Researcher: This site on the bacterial large ribosomal subunit protein uL22 mixes acidic side chains with exposed hydrophobic ones. How does a binder cover the greasy parts while accommodating charges that prefer water? We begin with a 67-residue minibinder.

Target sequence: MTSAKAITKYVRISPRKIRLAAGLIRNLPVEEASFQLQVANSKGGKLLKKTLDSAVANAETQHDLKREEMKVIEVRVDEGPRIKRARPRSRGSRHPIQKKTSHLTVVVGKE

Starting binder: SEEDRKELRRLRREFFEHLRNGKKDKKKAKKILEKMKERYKDDKEFREILKDRIKRFEKLLEKVEDQ

Modelled complex:
């Protein structure tokens, strides 16, 4: 199997928001996927593009694949830990604002 | 054929290279897209591969024009 992956953990964006960007790129050639994330211009899209670029670099190094020969094989968005922050003046709130985090996995390989 | 797949990949690469250059290369990107459409329009094998991709590429060209 000629594939490579990259993982970005503890992203401070909810899985739901990143899964929208992930849907743009599944099963696309890398060149198209990269451009789709660029023009989407969302915070989740930018982080997913960084993860995609890392997976592509890994594939170039590990398997001597050219970027034009690659496609996105898998995009996985897993729920990460939630971030809790107690605010000194938050009264009556049982659960202050919890920020969801995500773990991103992008796998690329030969088309 | 494998030669056709290589050519299609090359055309796609050139398309996105020009698209990344933005407005100044829009005409070049459009020429590449028309070349893809003309070269493979009667090829049943590649017609299904290109169908949705050509539509997506046309949308991307329009986004470059809106500046």
């Amino acid at each position: 199997m000629t594939s490579a992956k990259a993982i970005t953990k503890y992203v401070r964006i909810s899985p739901r928001k990143i899964r929208l960007a992930a849907g743009l790129i599944r099963n696309l050639p890398v060149e198209e996927a990269s451009f789709q994330l660029q023009v989407a211009n969302s915070k989740g899209g930018k982080l997913l593009k960084k993860t995609l670029d890392s997976a592509v670099a890994n594939a170039e190094t590990q398997h001597d694949l050219k970027r034009e020969e690659m496609k996105v094989i898998e995009v996985r968005v897993d729920e990460g830990p939630r971030i809790k922050r107690a605010r000194p003046r938050s009264r009556g709130s049982r659960h202050p604002i919890q920020k969801k985090t995500s773990h991103l996995t992008v796998v690329v390989g030969k088309e | 054929s494998e030669e056709d797949r290589k050519e299609l990949r090359r055309l796609r690469r050139e398309f996105f290279e020009h698209l990344r250059n933005g407005k100044k290369d829009k005409k070049k990107a459009k020429k590449i897209l028309e070349k893809m459409k003309e070269r493979y329009k009667d090829d049943k094998e590649f017609r299904e591969i290109l169908k949705d991709r050509i539509k997506r590429f046309e949308k991307l060209l329009e986004k470059v024009e809106d500046q």

Modeller: All structures and outcomes here are predictions, with no affinity measurements behind them. On binder helix 1, R9 and R12 form salt bridges with target E111, and R13 with target E68. Binder F16 lies against target E31, E32 and F35, and binder L19 also touches F35. From helix 4, R56 and F57 meet target E32, while L60 meets target F35.

Researcher: Would the R56F and L60I variant bind the target more weakly than the starting design, or more strongly?

Modeller: Far more weakly, the prediction says. Binder R56 pairs with target E32, which phenylalanine cannot do, and isoleucine reshapes the side chain facing target F35. The variant has no reliable placement, so its contacts are unknown. The starting design remains the current lead.

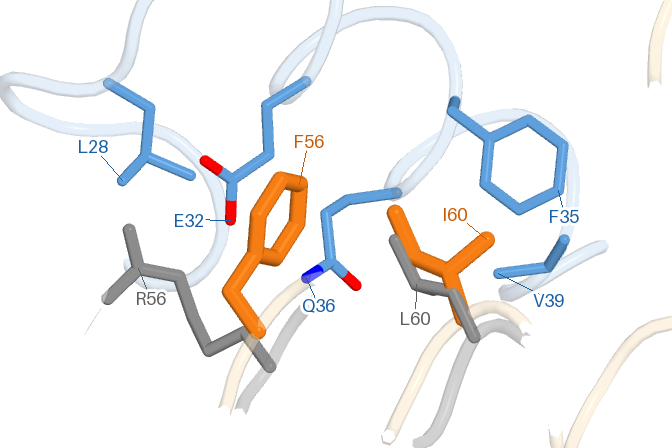
R56F and L60I overlaid on the earlier pose near target E32 and F35, with old side chains gray, new ones orange and target residues blue. These views use one predicted model apiece and draw its polar contacts as dashes; the text goes by what most predictions agree on, which may be fewer bonds.

Researcher: Could R13N with R56Y boost binding?

Modeller: No, predicted binding falls sharply, and the pair is dropped. These binder arginines form salt bridges with target E68 and E32. No dependable complex emerges, plausibly because neutral replacements leave those acids without their partners.

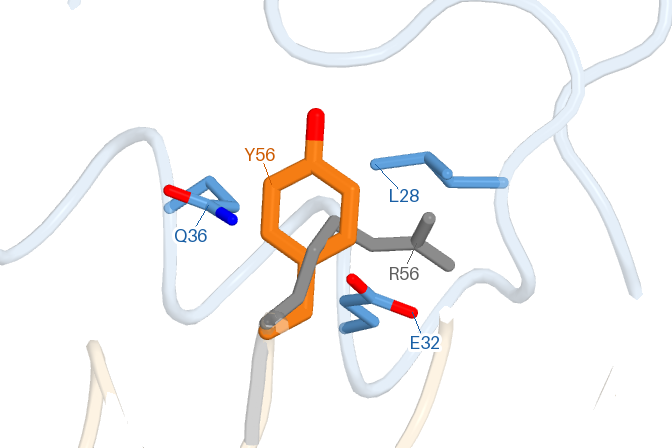
R56Y overlaid on the earlier pose, near target L28, E32 and Q36.

Researcher: Are R20F and R56K likely to make the binder stickier?

Modeller: No, it is expected to be much less sticky. Binder R20, on helix 1, sits near the like-charged target R67, and phenylalanine would remove that repulsion. Lysine keeps the charge facing target E32 but has less reach. With the new arrangement uncertain, the contacts don't explain the decline. Neither mutation stays.

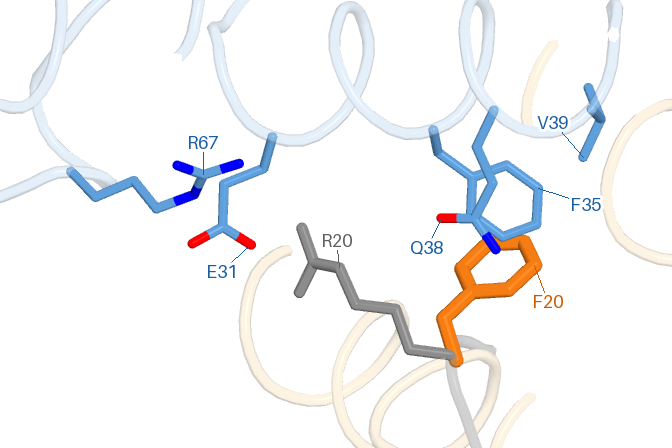
R20F overlaid on the earlier pose, near target E31, F35 and R67.

Researcher: Do R12E, R13G and F16E weaken or strengthen the association?

Modeller: They weaken it greatly in the model and are discarded. Binder R12 rests on target P29, hydrogen-bonds to the E68 backbone and pairs with E111. The trial removes it, along with binder R13's salt bridge and F16's ring. No clear docking results, perhaps because the added acids face an already acidic surface.

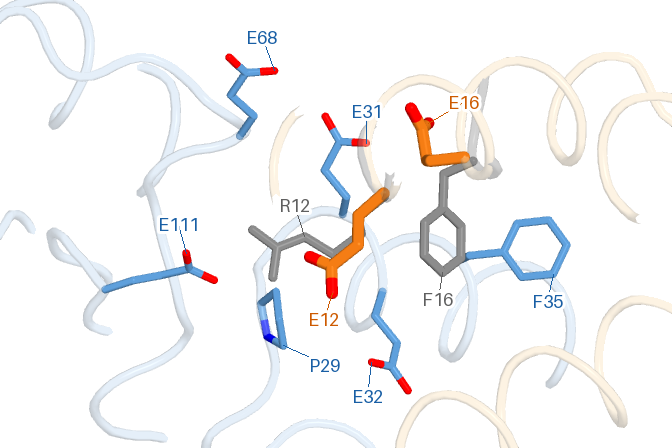
F16E and R12E overlaid on the earlier pose, near target P29, E32, F35 and E111.

Researcher: How is the thermodynamic favourability of binding affected by F16R, L19F and R20K?

Modeller: It is computed to go far down, so the current lead stands. Binder F16 and L19 both touch target F35, and making one charged and the other bulkier may spoil that fit. Lysine also retains the positive charge near target R67. The variant's own contacts are unresolved.

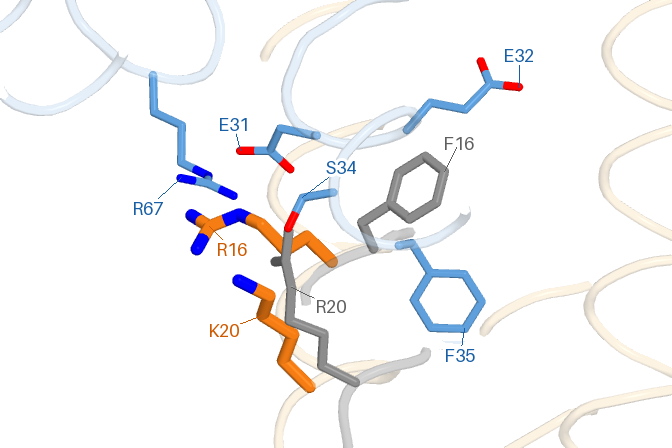
F16R and R20K overlaid on the earlier pose, near target E31, F35 and R67.

Researcher: What outcome would you anticipate from F57Y with L60Y?

Modeller: An improvement in predicted binding, making this the current lead. Binder Y57 keeps the contact with target E32 and adds a hydrogen bond to it. Binder Y60 still covers target F35, but also lies against E32 and Q36 and hydrogen-bonds to both. Tyrosine seems to suit this mixed surface by offering a ring and a hydroxyl together. Nearby, binder K63 gains a hydrogen bond to target Q36, while binder R56 loses its close packing against E32.

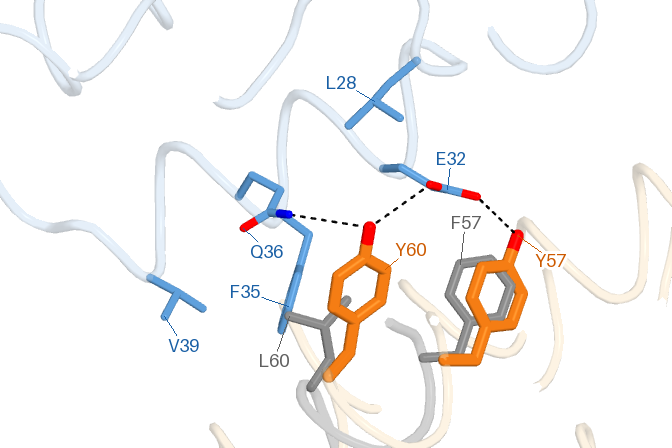
L60Y and F57Y with target E32, F35 and Q36.

Researcher: Would a variant with R13V, F16Y and R20M bind more weakly than the current lead, or more strongly?

Modeller: Much more weakly, by prediction, so it is set aside. In the current lead, binder R13 pairs with target E68, and binder R20 with target E31. Neither replacement can form a salt bridge. The variant cannot be placed reliably, and the effect of a hydroxyl at position 16 cannot be separated from those losses.

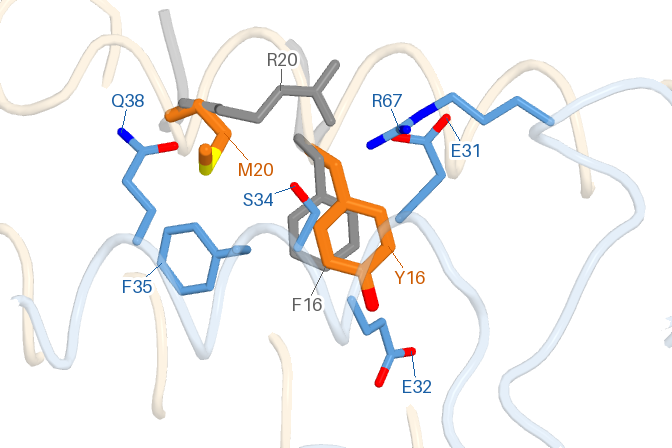
F16Y and R20M overlaid on the earlier pose, near target E31, F35 and Q38.

Researcher: Could R12Q and Y60L boost the binder's hold on the target?

Modeller: No, they are predicted to reduce it greatly and are not kept. Glutamine lacks the charge that binder R12 offers target E111, and leucine cannot make Y60's hydrogen bonds to target E32 and Q36. Losing polar contacts on both helices may be why no convincing complex appears.

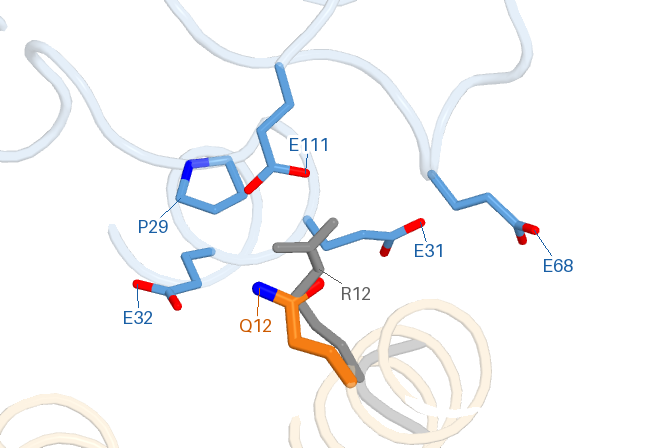
R12Q overlaid on the earlier pose, near target P29, E68 and E111.

Researcher: Is R9H with F16N likely to make the binder stickier?

Modeller: No, far less sticky in the model, leaving the current lead unchanged. Binder R9 touches target E69 at this stage, and binder F16 spans target E31, E32 and F35. A small, polar asparagine probably cannot cover that surface, though the new contacts are uncertain and histidine may contribute too.

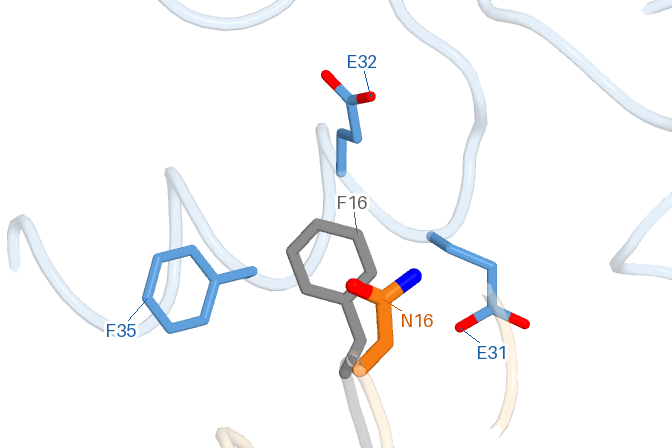
F16N overlaid on the earlier pose, near target E31, E32 and F35.

Researcher: Does the R9Y and K55P variant weaken or strengthen the association?

Modeller: It strengthens the predicted association and becomes the current lead. Where binder R9 touches target E69, Y9 lies against E68, E69 and E111, perhaps using its ring to cover their carbon chains. Binder R53, on helix 4, gains a salt bridge to target E111, while binder K63 loses its bond to target Q36. Position 55 has no steady target contact before or after, but proline could reshape helix 4, so tyrosine cannot take sole credit.

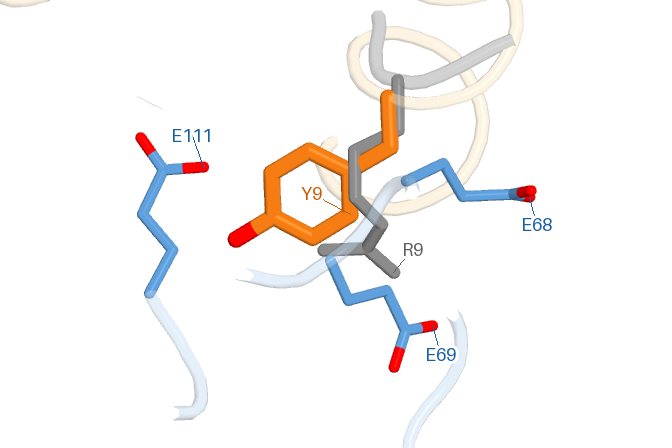
R9Y with target E68, E69 and E111.

Researcher: How do F46A and I54L affect the favourability of binding?

Modeller: It goes up in the prediction, and both are carried forward. Binder positions 46, on helix 3, and 54, on helix 4, make no lasting target contact in either form. Binder R53 switches from target E111 to E32, binder R56 loses its bridge to E32, and binder Y9 leaves E111. Internal repacking is possible, but these contacts don't explain the gain.

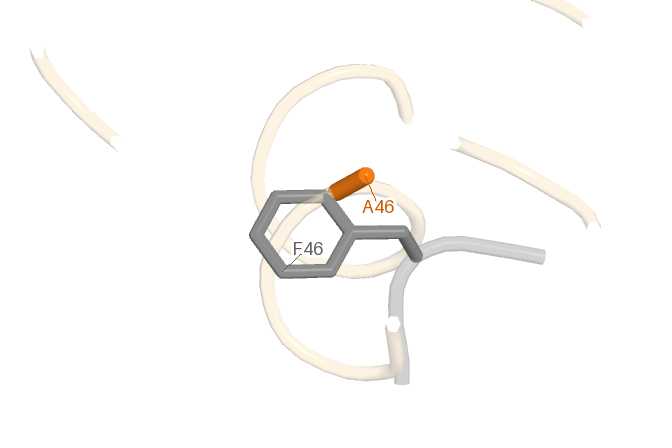
F46A, with no target residue close enough to be drawn.

Researcher: What would you anticipate for binding with R20E, K26A and K63F?

Modeller: A predicted improvement, and all three join the current lead. Binder R20 pairs with target E31 and touches Q38. E20 instead forms a salt bridge with target K49, nestles against S34, F35 and Q38, and hydrogen-bonds to S34 and the F35 backbone, while its own backbone bonds to Q38. An acid can apparently suit a largely acidic site if it reaches a lysine.

On helix 4, binder F63 gains a hydrophobic contact with target V39, where K63 has no steady partner. Position 26, on helix 2, has none either way. Binder R13 adds a bridge to target E31 but presses against the like-charged R67, and binder R53 loses its bridge to target E32. No single mutation is isolated.

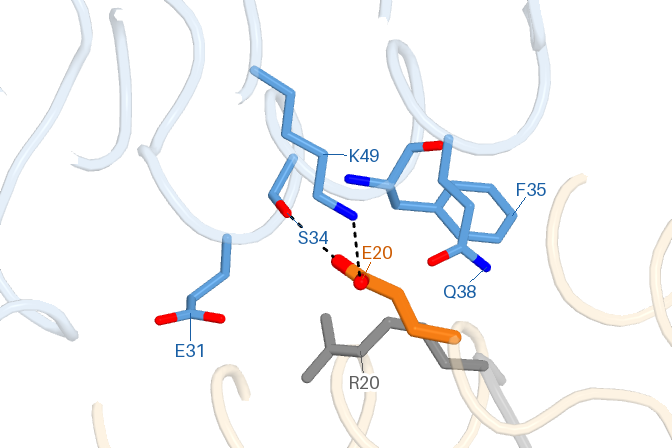
R20E with target E31, S34, F35, Q38 and K49.

Researcher: Would the F16K and R56N variant bind more weakly than the current lead, or more strongly?

Modeller: Far more weakly, as modelled, so it is dropped. Lysine might complement target E31 and E32, but lacks the flat ring that binder F16 lays across them and F35. Asparagine forfeits the bridge to target E32 that binder R56 shows again in the current lead. Either loss could explain why the variant finds no clear position.

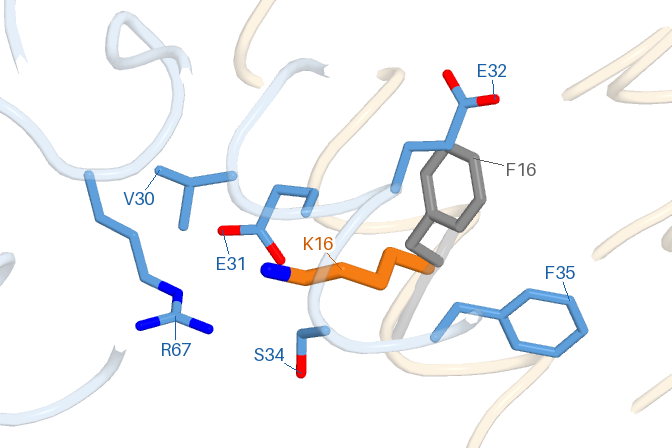
F16K overlaid on the earlier pose, near target E31, E32 and F35.

Researcher: Could D4A, Y9R and Y60D boost binding?

Modeller: No, computed binding drops steeply, and none is kept. The binder shifts on the target. Its position 9 loses target E68 and E69, its position 60 loses target E32, F35 and Q36, and its R13 leaves target E31 and R67. Position 4, on helix 1, has no steady contact either way. Repulsion between the new aspartate and target E32 may contribute.

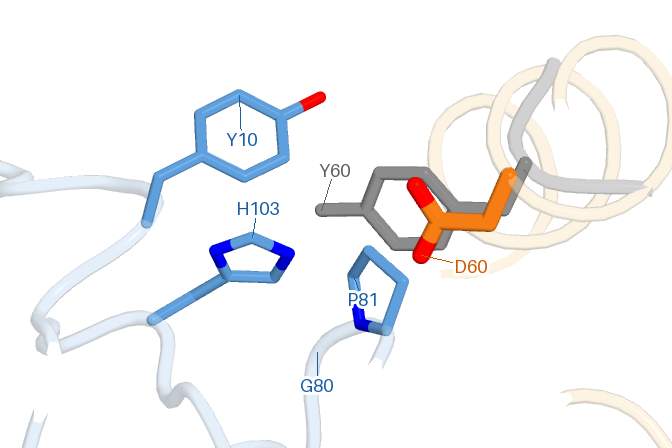
Y60D with the old binder overlaid on the new pose, near target Y10, G80, P81 and H103.

Researcher: Are Y9R and Y60L likely to make the binder stickier?

Modeller: No, the prediction is much less sticky, and the current lead holds. The binder gives up one ring against target E68 and E69, and another whose hydroxyl bonds to target E32 and Q36. No trustworthy placement remains. Both mutations restore starting residues, which suggests that at least one tyrosine matters in this background.

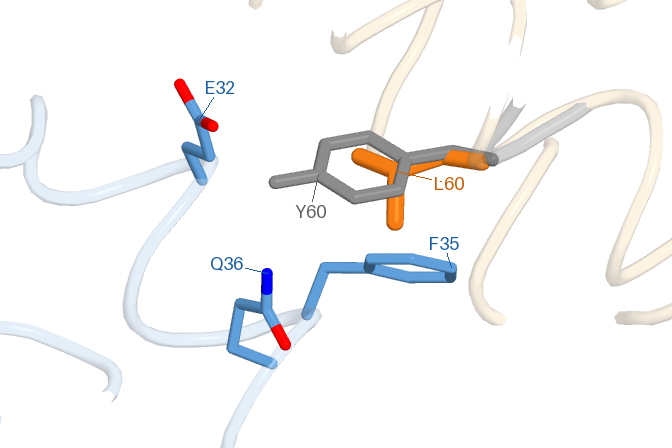
Y60L overlaid on the earlier pose, near target E32, F35 and Q36.

Researcher: Do Y9N and F16K weaken or strengthen the association?

Modeller: They are predicted to weaken it severely and are not adopted. Binder Y9 covers target E68 and E69, and binder F16 covers target E31, E32 and F35. The replacements' contacts are undetermined, but losing broad aromatic surfaces is a plausible cause.

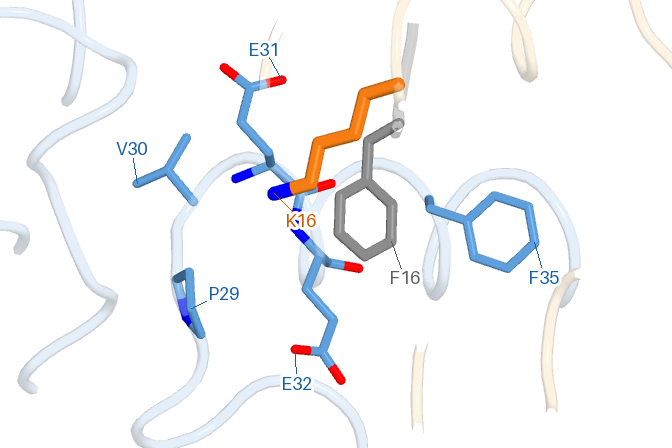
F16K overlaid on the earlier pose, near target P29, E31, E32 and F35.

Researcher: Which design comes out best overall?

Modeller: The one carrying R9Y, R20E, K26A, F46A, I54L, K55P, F57Y, L60Y and K63F. It is predicted to bind far better than the start, with a confidently modelled interface.

Final binder: SEEDRKELYRLRREFFEHLENGKKDAKKAKKILEKMKERYKDDKEAREILKDRLPRYEKYLEFVEDQ

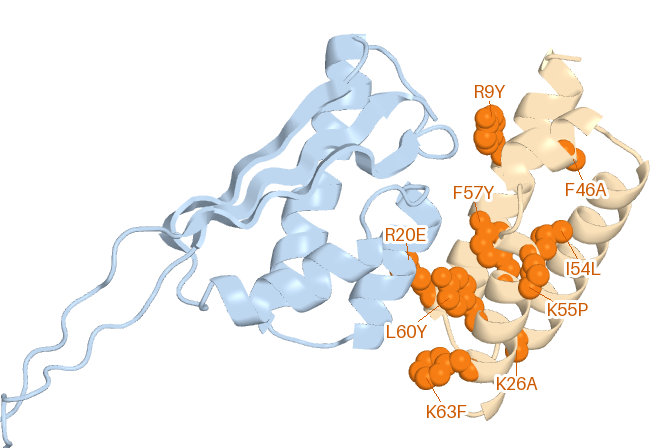
The whole final complex, with the target pale blue, the binder pale orange and side chains that differ from the start as orange spheres.

Researcher: What does this target want from a binder?

Modeller: The predictions favor hydrophobic cover for target F35, supplied by binder F16, L19, Y60 and V64, with binder F63 extending it to target V39. They favor tyrosines where rings meet polar residues: binder Y57 and Y60 hydrogen-bond to target E32, Y60 also to Q36, and binder Y9 lies along target E68 and E69.

Charge is best matched locally. Binder arginines 12 and 53 pair with target E111, 13 with E31 and E68, and 56 with E32, although the bridges from 53 and 56 come and go between designs. At binder position 20, glutamate reaches target K49 and S34.

Because mutations always come in groups here, individual preferences are inferences. Still, every trial replacing binder R12, R13, F16 or R56 fares far worse, as does every trial removing Y9 or Y60 once present. The predictions favor keeping those arginines and rings, and avoiding acids that face the target's glutamates without a positive partner.